Target, an archaeal ArnR1-like winged helix-turn-helix domain-containing protein: MVGRREKFQIIDDILNLLMEKGKVKITHILYGSNLSYDRLKVYIEELKENQFIEIVKEKDKTLYKITDKGLKLISETKKFKEMMDAFGI

Starting binder, an 88-residue minibinder: QEEESEFEWIAKTAYDKADEYIEKSKNKSSKVKKKIRRLRSYLKPYINDQLEFFEFIKEEGQSASILLELVKDLLKQFASAFEKILKQ

In silico complex, binder last:
Amino acid sequence: MVGRREKFQIIDDILNLLMEKGKVKITHILYGSNLSYDRLKVYIEELKENQFIEIVKEKDKTLYKITDKGLKLISETKKFKEMMDAFGI
Amino acid sequence: QEEESEFEWIAKTAYDKADEYIEKSKNKSSKVKKKIRRLRSYLKPYINDQLEFFEFIKEEGQSASILLELVKDLLKQFASAFEKILKQ
């Protein structure tokens, strides 16, 4: 329990990484997300299905990029965090 | 239709719990009661913002499953915040 991220934090971490880095390979997300590969694949597939991220093919590389919907999700999560910070949480 | 009902249930549950925290604050200091009321005042705007996002997703014919999970998780943090304030 202690030290385990909730689903919303994991998703937010992945989306912020993509927002900061632009288009990246899955290995970059793996290192930046602190997840096992099997867990990351589950999150990536779900994020794709909800259209928060998209695949970009460049030559033979599969890259991942945040969508505008994903950016909106980051914005809503940031507003929530700022509100909680006002209460010392 | 199922996701719409789930959102409504999530919102109702959050409001009901917030009302319980208001009641628990009745015998607390003026400072604690003010913090509880202020935190409660953010709940409705937050839920309304998430409802707008939910409706946008559903108007596009998409699943809102991630948004529903995130709203549930973040509302647990509201509950935790209420409890931390009540301990002051």

The site on the target is mostly helical. Its hydrophobic residues include F8, I11, L73, F80, M83, M84 and F87, and its charged ones K7, E46, K69, K72, E76 and K79, with Q51 and F52 in a loop following N50. The binder meets it with helix 2, helix 3 and the loop between them.

All structures and outcomes here are computed, not measured. Each trial is compared with the baseline, the best design up to that point, and substitutions are always in the binder.

## Trial 1: A64Q and F78M

The binder's loop residue A64 grazes target N50, while F78 in helix 3 rests against target F80 and M83. Should A64Q with F78M be considered a predicted gain-of-binding variant?

No, it is predicted to lose binding, and the complex cannot be modelled reliably. Flexible methionine may replace the flat ring poorly, though either substitution could be responsible.

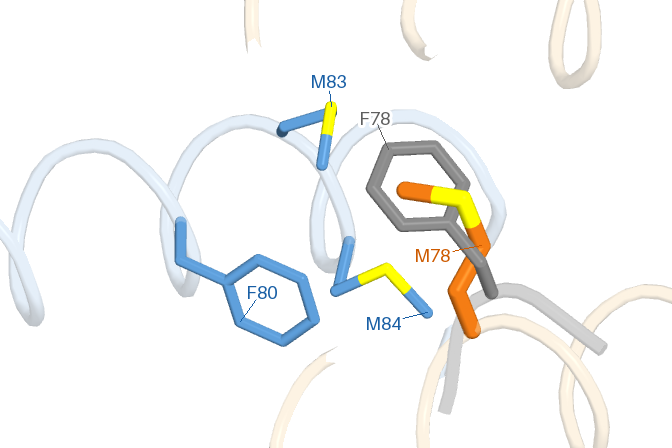
F78M near target F80, M83 and M84, with the old side chain gray, the new one orange and target residues blue. The close-ups each come from a single predicted structure, whose polar contacts are dashed; the discussion ignores those that don't recur across predictions.

## Trial 2: Q62L and S63N

In the binder's loop, Q62 hydrogen-bonds to target Q51 and K69, and S63 brushes target N50. Does Q62L with S63N rate as positive, negative or null for predicted affinity?

Negative, most likely, and the binder's placement becomes uncertain. Leucine's side chain cannot form glutamine's hydrogen bonds, a plausible cost beside such polar partners.

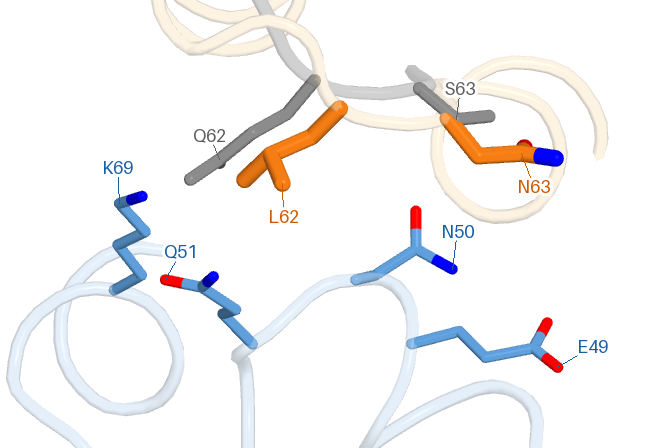
Q62L and S63N with target E49, N50, Q51 and K69.

## Trial 3: R38K, Y42F and D49Y

Along helix 2, R38 touches target F87, Y42 touches target M83 and F87, and D49 forms a salt bridge with target K79 near the like-charged E76. Suppose R38K, Y42F and D49Y are introduced: what happens to predicted binding?

It probably weakens a great deal, and no dependable arrangement emerges. A guanidinium group, a hydroxyl and a negative charge disappear together, so their effects cannot be separated.

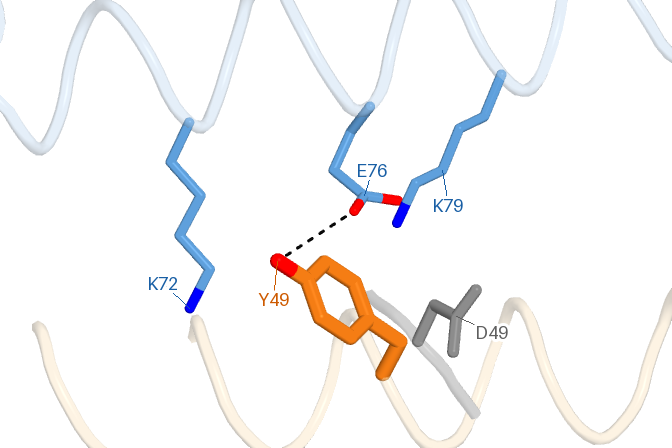
D49Y beside target K72, E76 and K79.

## Trial 4: D73E

D73 in helix 3 lies against target F8, close to the like charge of target E6. Does D73E leave the target bound more firmly in the prediction?

No, about as firmly, so the baseline stays. The longer acid keeps both neighbours, which may explain the tie. Elsewhere, binder E69 gains a salt bridge to target K7, and binder F56 replaces F53 against target K69.

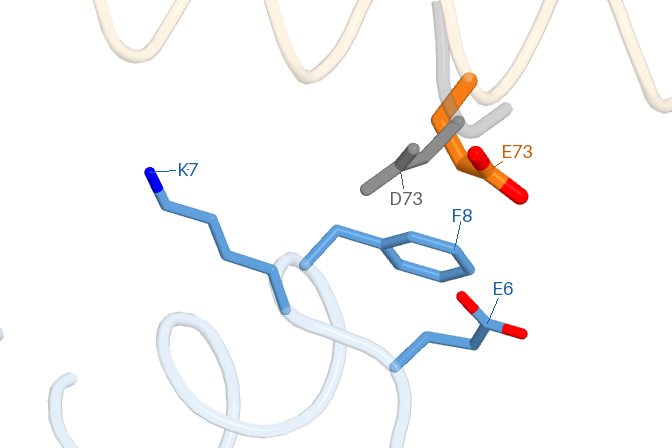
D73E next to target E6, K7 and F8.

## Trial 5: L39F and E69F

L39 in helix 2 contacts target F87, and E69 in helix 3 leans on target K7. Does L39F with E69F reduce the binder's predicted affinity?

Yes, sharply, and the modelled complex is unreliable. The rings may crowd their surroundings, and E69F also removes an acid from beside a lysine.

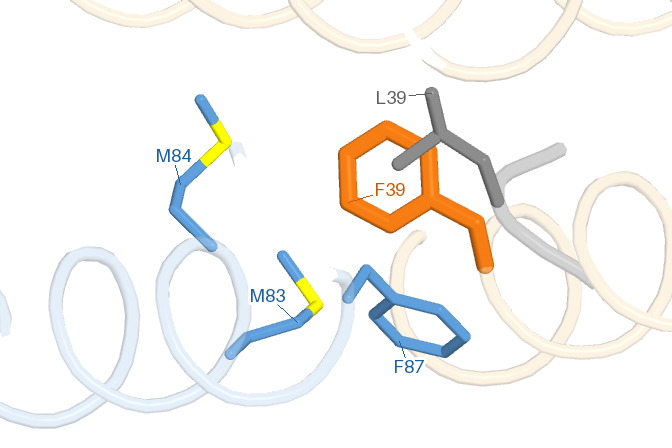
L39F with target M83, M84 and F87.

## Trial 6: F53W, A64L and L74F

F53 in helix 2 sits against target K69, K72 and L73. Loop residue A64 skims target N50, and L74 in helix 3 meets target F8 and F80. Does the F53W, A64L and L74F variant represent a predicted improvement in binding?

No, a regression, with no trustworthy geometry to inspect. Every substitution adds bulk, so crowding is possible, but its source is unclear.

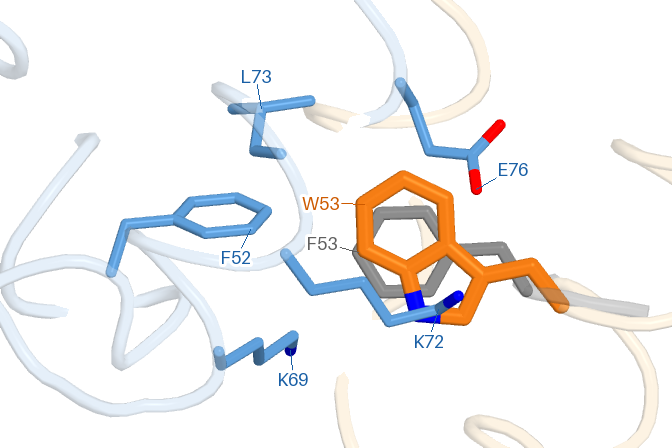
F53W among target F52, K69, K72, L73 and E76.

## Trial 7: L39F and I66V

L39 in helix 2 touches target F87, while I66 in helix 3 nestles among target I11, E46, L47, N50 and F52. Should L39F with I66V count as a predicted gain of binding?

No, it is expected to lose binding, and its position on the target is unresolved. Valine may underfill the pocket, though L39F, shared with trial 5, is also suspect.

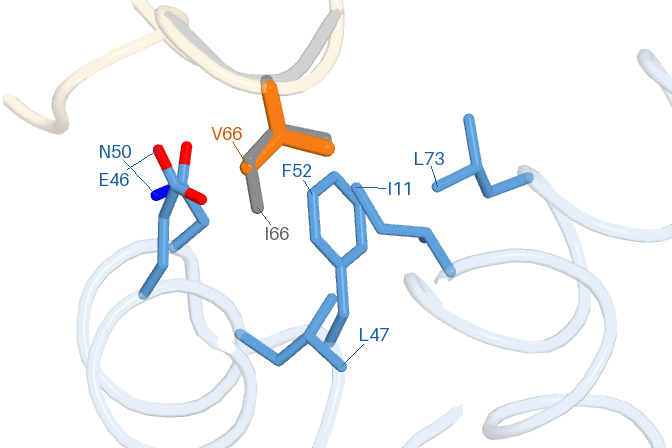
I66V surrounded by target I11, E46, L47, N50, F52 and L73.

## Trial 8: I66S, L70W and L74W

On helix 3, I66 occupies the pocket by target I11 and F52, L70 contacts target F8 and L73, and L74 contacts target F8 and F80. Is the combination of I66S, L70W and L74W positive, negative or null for predicted affinity?

Strongly negative, most likely, with no credible model of the complex. Small, polar serine probably leaves a cavity, while the tryptophans may be too large for this face.

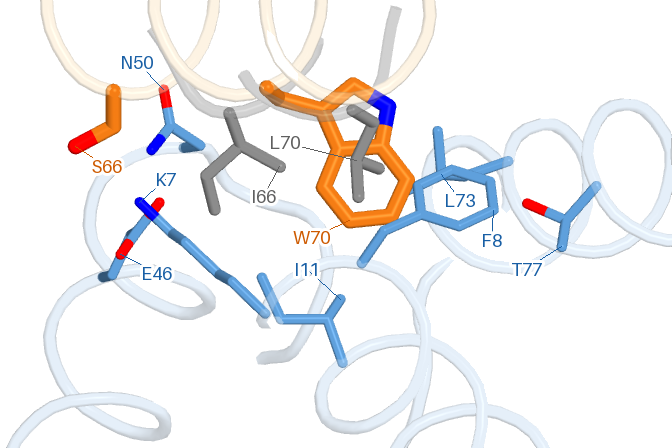
I66S and L70W with target K7, F8, I11, E46, N50, L73 and T77.

## Trial 9: F78Y

The ring of F78, in helix 3, lies on target F80 and M83. Suppose F78Y is introduced: what happens to predicted binding?

Probably little changes, and F78 is retained. Tyrosine touches the same target residues, suggesting that the ring does the work and the hydroxyl is simply tolerated.

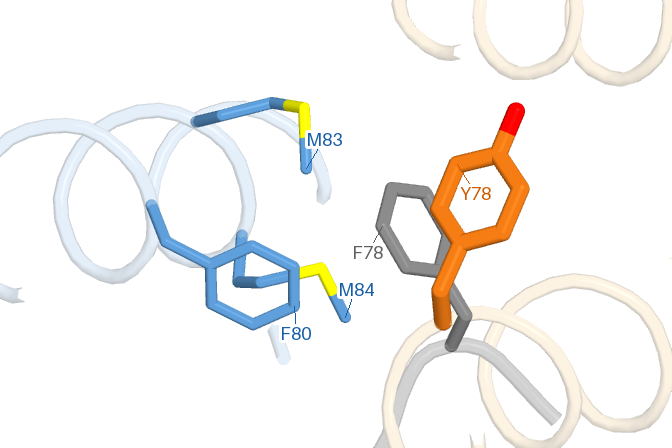
F78Y against target F80, M83 and M84.

## Trial 10: A64V and L70A

Loop residue A64 makes only glancing contact with target N50, while L70 in helix 3 presses on target F8 and L73. Is the target predicted to be held more firmly with A64V and L70A?

No, less firmly, and the binder finds no well-defined placement. Alanine probably leaves a gap against those hydrophobic residues, although A64V may contribute.

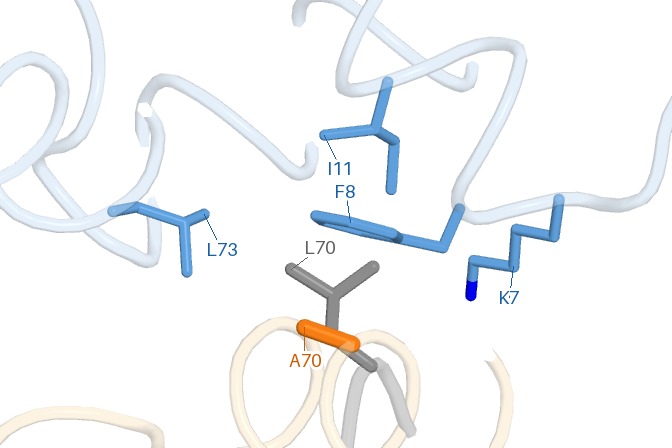
L70A near target K7, F8, I11 and L73.

## Trial 11: Q50N

Q50 in helix 2 hydrogen-bonds to target E76. Does Q50N reduce predicted affinity?

Yes, greatly, and this substitution alone makes the modelled complex doubtful. Asparagine keeps the amide but is one methylene shorter, so it may no longer reach target E76.

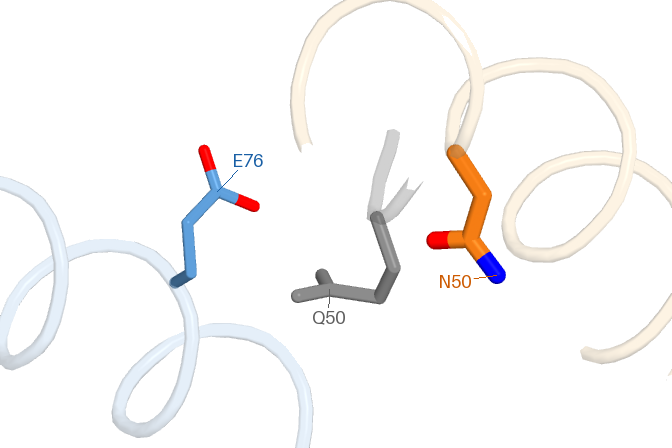
Q50N opposite target E76.

## Trial 12: Q62E and S63N

In the loop, Q62 makes hydrogen bonds with target Q51 and K69, and S63 lightly touches target N50. Does Q62E with S63N improve predicted binding?

Yes, an improvement, and it becomes the baseline. E62 lies against target Q51 and forms a salt bridge with target K69. Binder N63 settles on target N50, and binder F56 reaches target K69.

Trial 2 also carried S63N, so glutamate is predicted to beat leucine at 62, probably by pairing with the lysine. How much N63 adds is unknown.

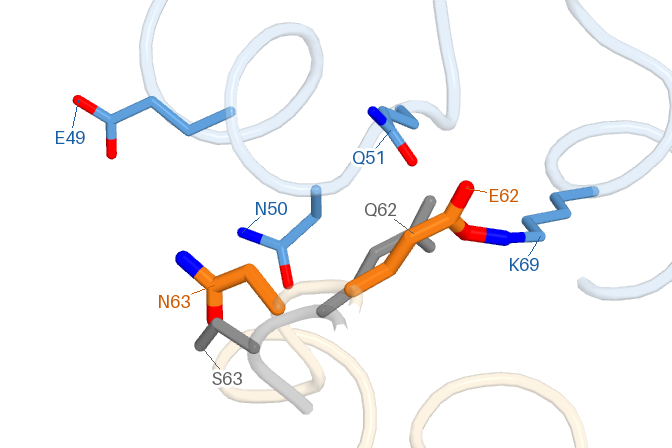
Q62E and S63N with target E49, N50, Q51 and K69.

## Trial 13: S65D

S65, early in helix 3, hydrogen-bonds to target N50 through both side chain and backbone. Should S65D be considered a predicted gain-of-binding variant?

No, the predicted loss is large, and the pairing can no longer be placed with confidence. Aspartate is bigger, charged and lacks serine's hydroxyl donor, which may disrupt this close polar fit.

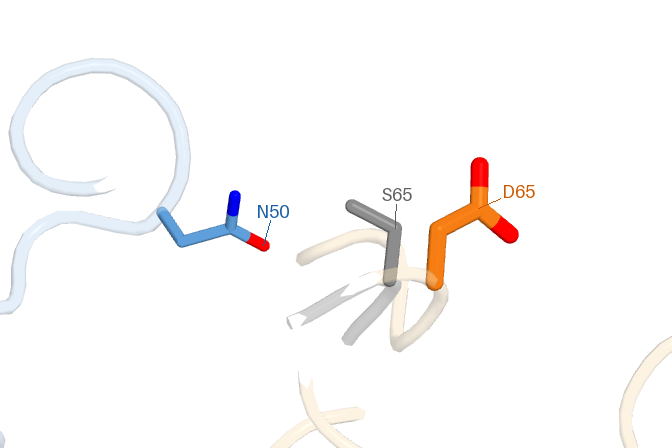
S65D beside target N50.

## Trial 14: I66L

I66 in helix 3 contacts target I11, E46, L47, N50 and F52, with a backbone hydrogen bond to that N50. Does I66L rate as positive, negative or null for predicted affinity?

Strongly positive, most likely, and it is carried forward. L66 keeps these contacts except L47, while binder E69 comes near the like-charged target E46, so the contacts do not explain the gain. Leucine has isoleucine's size but branches farther from the backbone, which may suit both the pocket and the helix better.

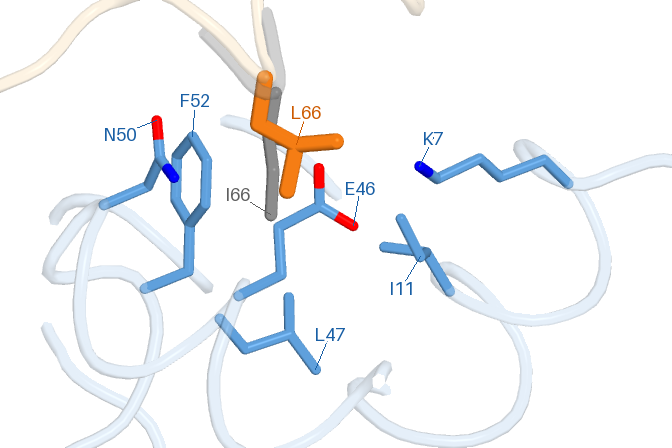
I66L among target K7, I11, E46, L47, N50 and F52.

## Trial 15: Q77I

In the current baseline, Q77 of helix 3 rests on target F80. Suppose Q77I is introduced: what happens to predicted binding?

It probably weakens substantially. Isoleucine touches target F8 and M84 as well as F80, so lost contact is no explanation. Its branched shape may fit awkwardly; extra hydrophobic contact does not guarantee a better prediction.

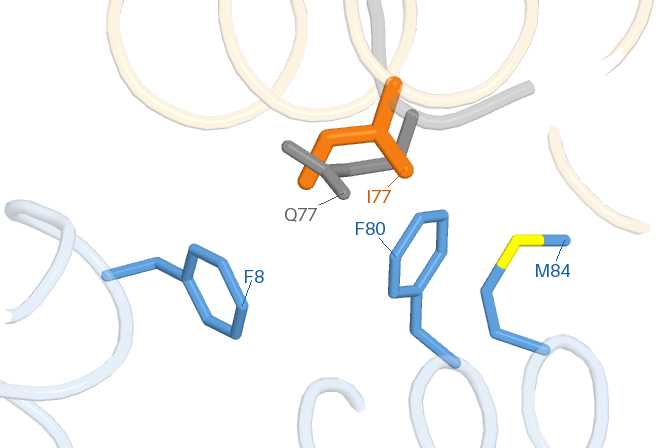
I77, from Q77I, with target F8, F80 and M84.

## Trial 16: Y46W

Y46 in helix 2 lies against target F80. Does Y46W leave the target more firmly bound in the prediction?

No, less firmly. Tryptophan still meets target F80, while binder Q50 gains packing against target E76 and binder I85 against target F87. These contacts leave the decline unexplained, though the larger ring may shift the helix.

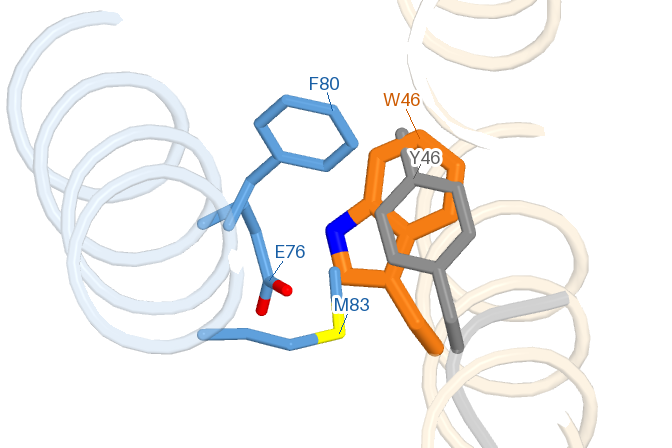
Y46W near target E76, F80 and M83.

## Trial 17: F56E, E62H and A64F

F56 in helix 2 leans on target K69. In the loop, E62 touches target Q51 and salt-bridges to that same lysine, and A64 grazes target N50. Do F56E, E62H and A64F together reduce predicted affinity?

Yes, severely. H62 keeps only target Q51, E56 pairs with target K72, and F64 still hardly reaches target N50. Binder E60 gains a salt bridge to target K69, while binder F78 loses target M84. Taking both the ring and E62 away from target K69 may outweigh the new ion pairs, though no substitution is isolated.

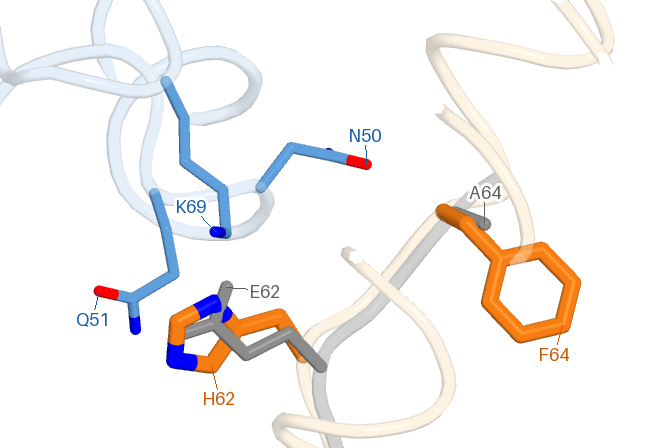
E62H and A64F with target N50, Q51 and K69.

## Trial 18: F53L and L74F

F53 in helix 2 now contacts target K72, L73 and E76, and L74 in helix 3 contacts target F8 and F80. Does F53L with L74F represent a predicted improvement?

No, a large regression. L53 trades target E76 for K69, and F74 adds target T77. Binder L39 and Y42 lose target F87 and Y46 loses target F80, while L39 moves onto target F80 and M83 and binder K35 onto target F87. This suggests that helix 2 slips, which either substitution could cause.

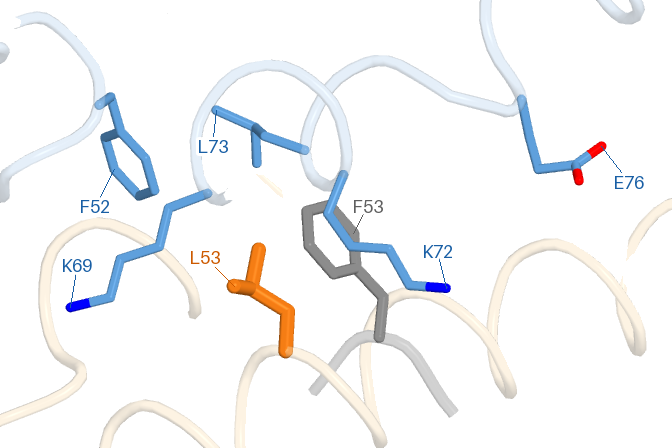
F53L among target F52, K69, K72, L73 and E76.

## Trial 19: D49R, L70I and L74Q

D49 in helix 2 pairs with target K79 near the like-charged target E76. In helix 3, L70 touches target F8, I11 and L73, and L74 touches target F8 and F80. Should D49R with L70I and L74Q be considered a predicted gain-of-binding variant?

Yes, it is predicted to gain binding and becomes the baseline. R49 swaps electrostatic partners, forming a salt bridge with target E76 while lying against the like-charged K79. I70 keeps target F8 and L73, and Q74 keeps only F80.

Binder E69 and D73 now pack against target F8, E69 giving up its packing on target K7, and binder E60 pairs with target K69. The charge reversal or the repacking may help, but neither is tested alone.

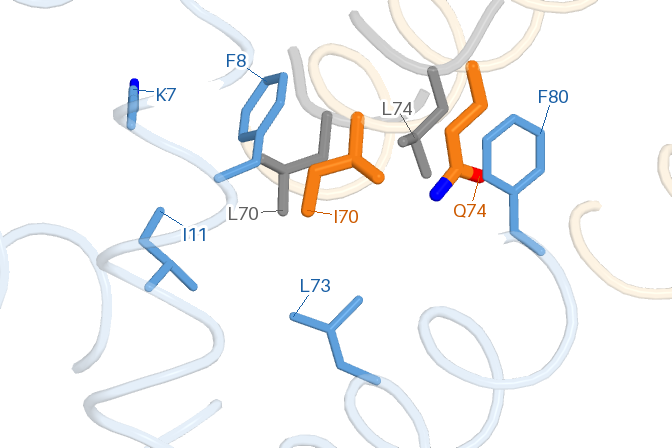
L70I and L74Q with target K7, F8, I11, L73 and F80.

## The best design

The best design carries D49R, Q62E, S63N, I66L, L70I and L74Q. Its interface is confidently modelled, and its predicted binding is far better than the starting binder's.

Final sequence: QEEESEFEWIAKTAYDKADEYIEKSKNKSSKVKKKIRRLRSYLKPYINRQLEFFEFIKEEGENASLLLEIVKDQLKQFASAFEKILKQ

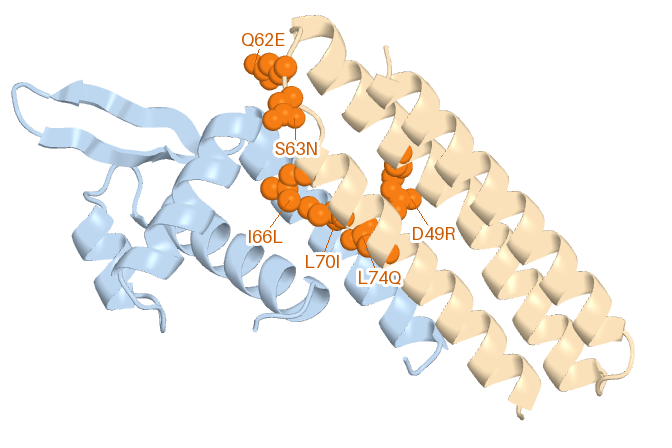
The final complex, with the target pale blue, the binder pale orange and side chains that differ from the start as orange spheres.

## What does this target want from a binder?

On helix 3, the predictions favor leucine at 66, against target I11 and F52, and a medium aliphatic residue at 70, against target F8 and L73. Position 78 takes phenylalanine or tyrosine against target F80 and M83, and 73 takes either acid. On helix 2, the best design keeps L39 and Y42 on target F87, Y46 on target F80, F53 on target L73 and F56 on target K69.

Among polar residues, the predictions favor Q50 reaching target E76, S65 bonding to target N50, Q77 beside target F80, and glutamate at 62 pairing with target K69. R49, N63, I70 and Q74 are supported only in combination with other substitutions.

The clearest changes to avoid are Q50N, S65D, Q77I and Y46W, each predicted to weaken binding alone. More tentatively, since they appear only in combinations, the predictions disfavor aromatics at 39 and 74, larger residues at 64, smaller ones at 66, either size extreme at 70, and replacing F53.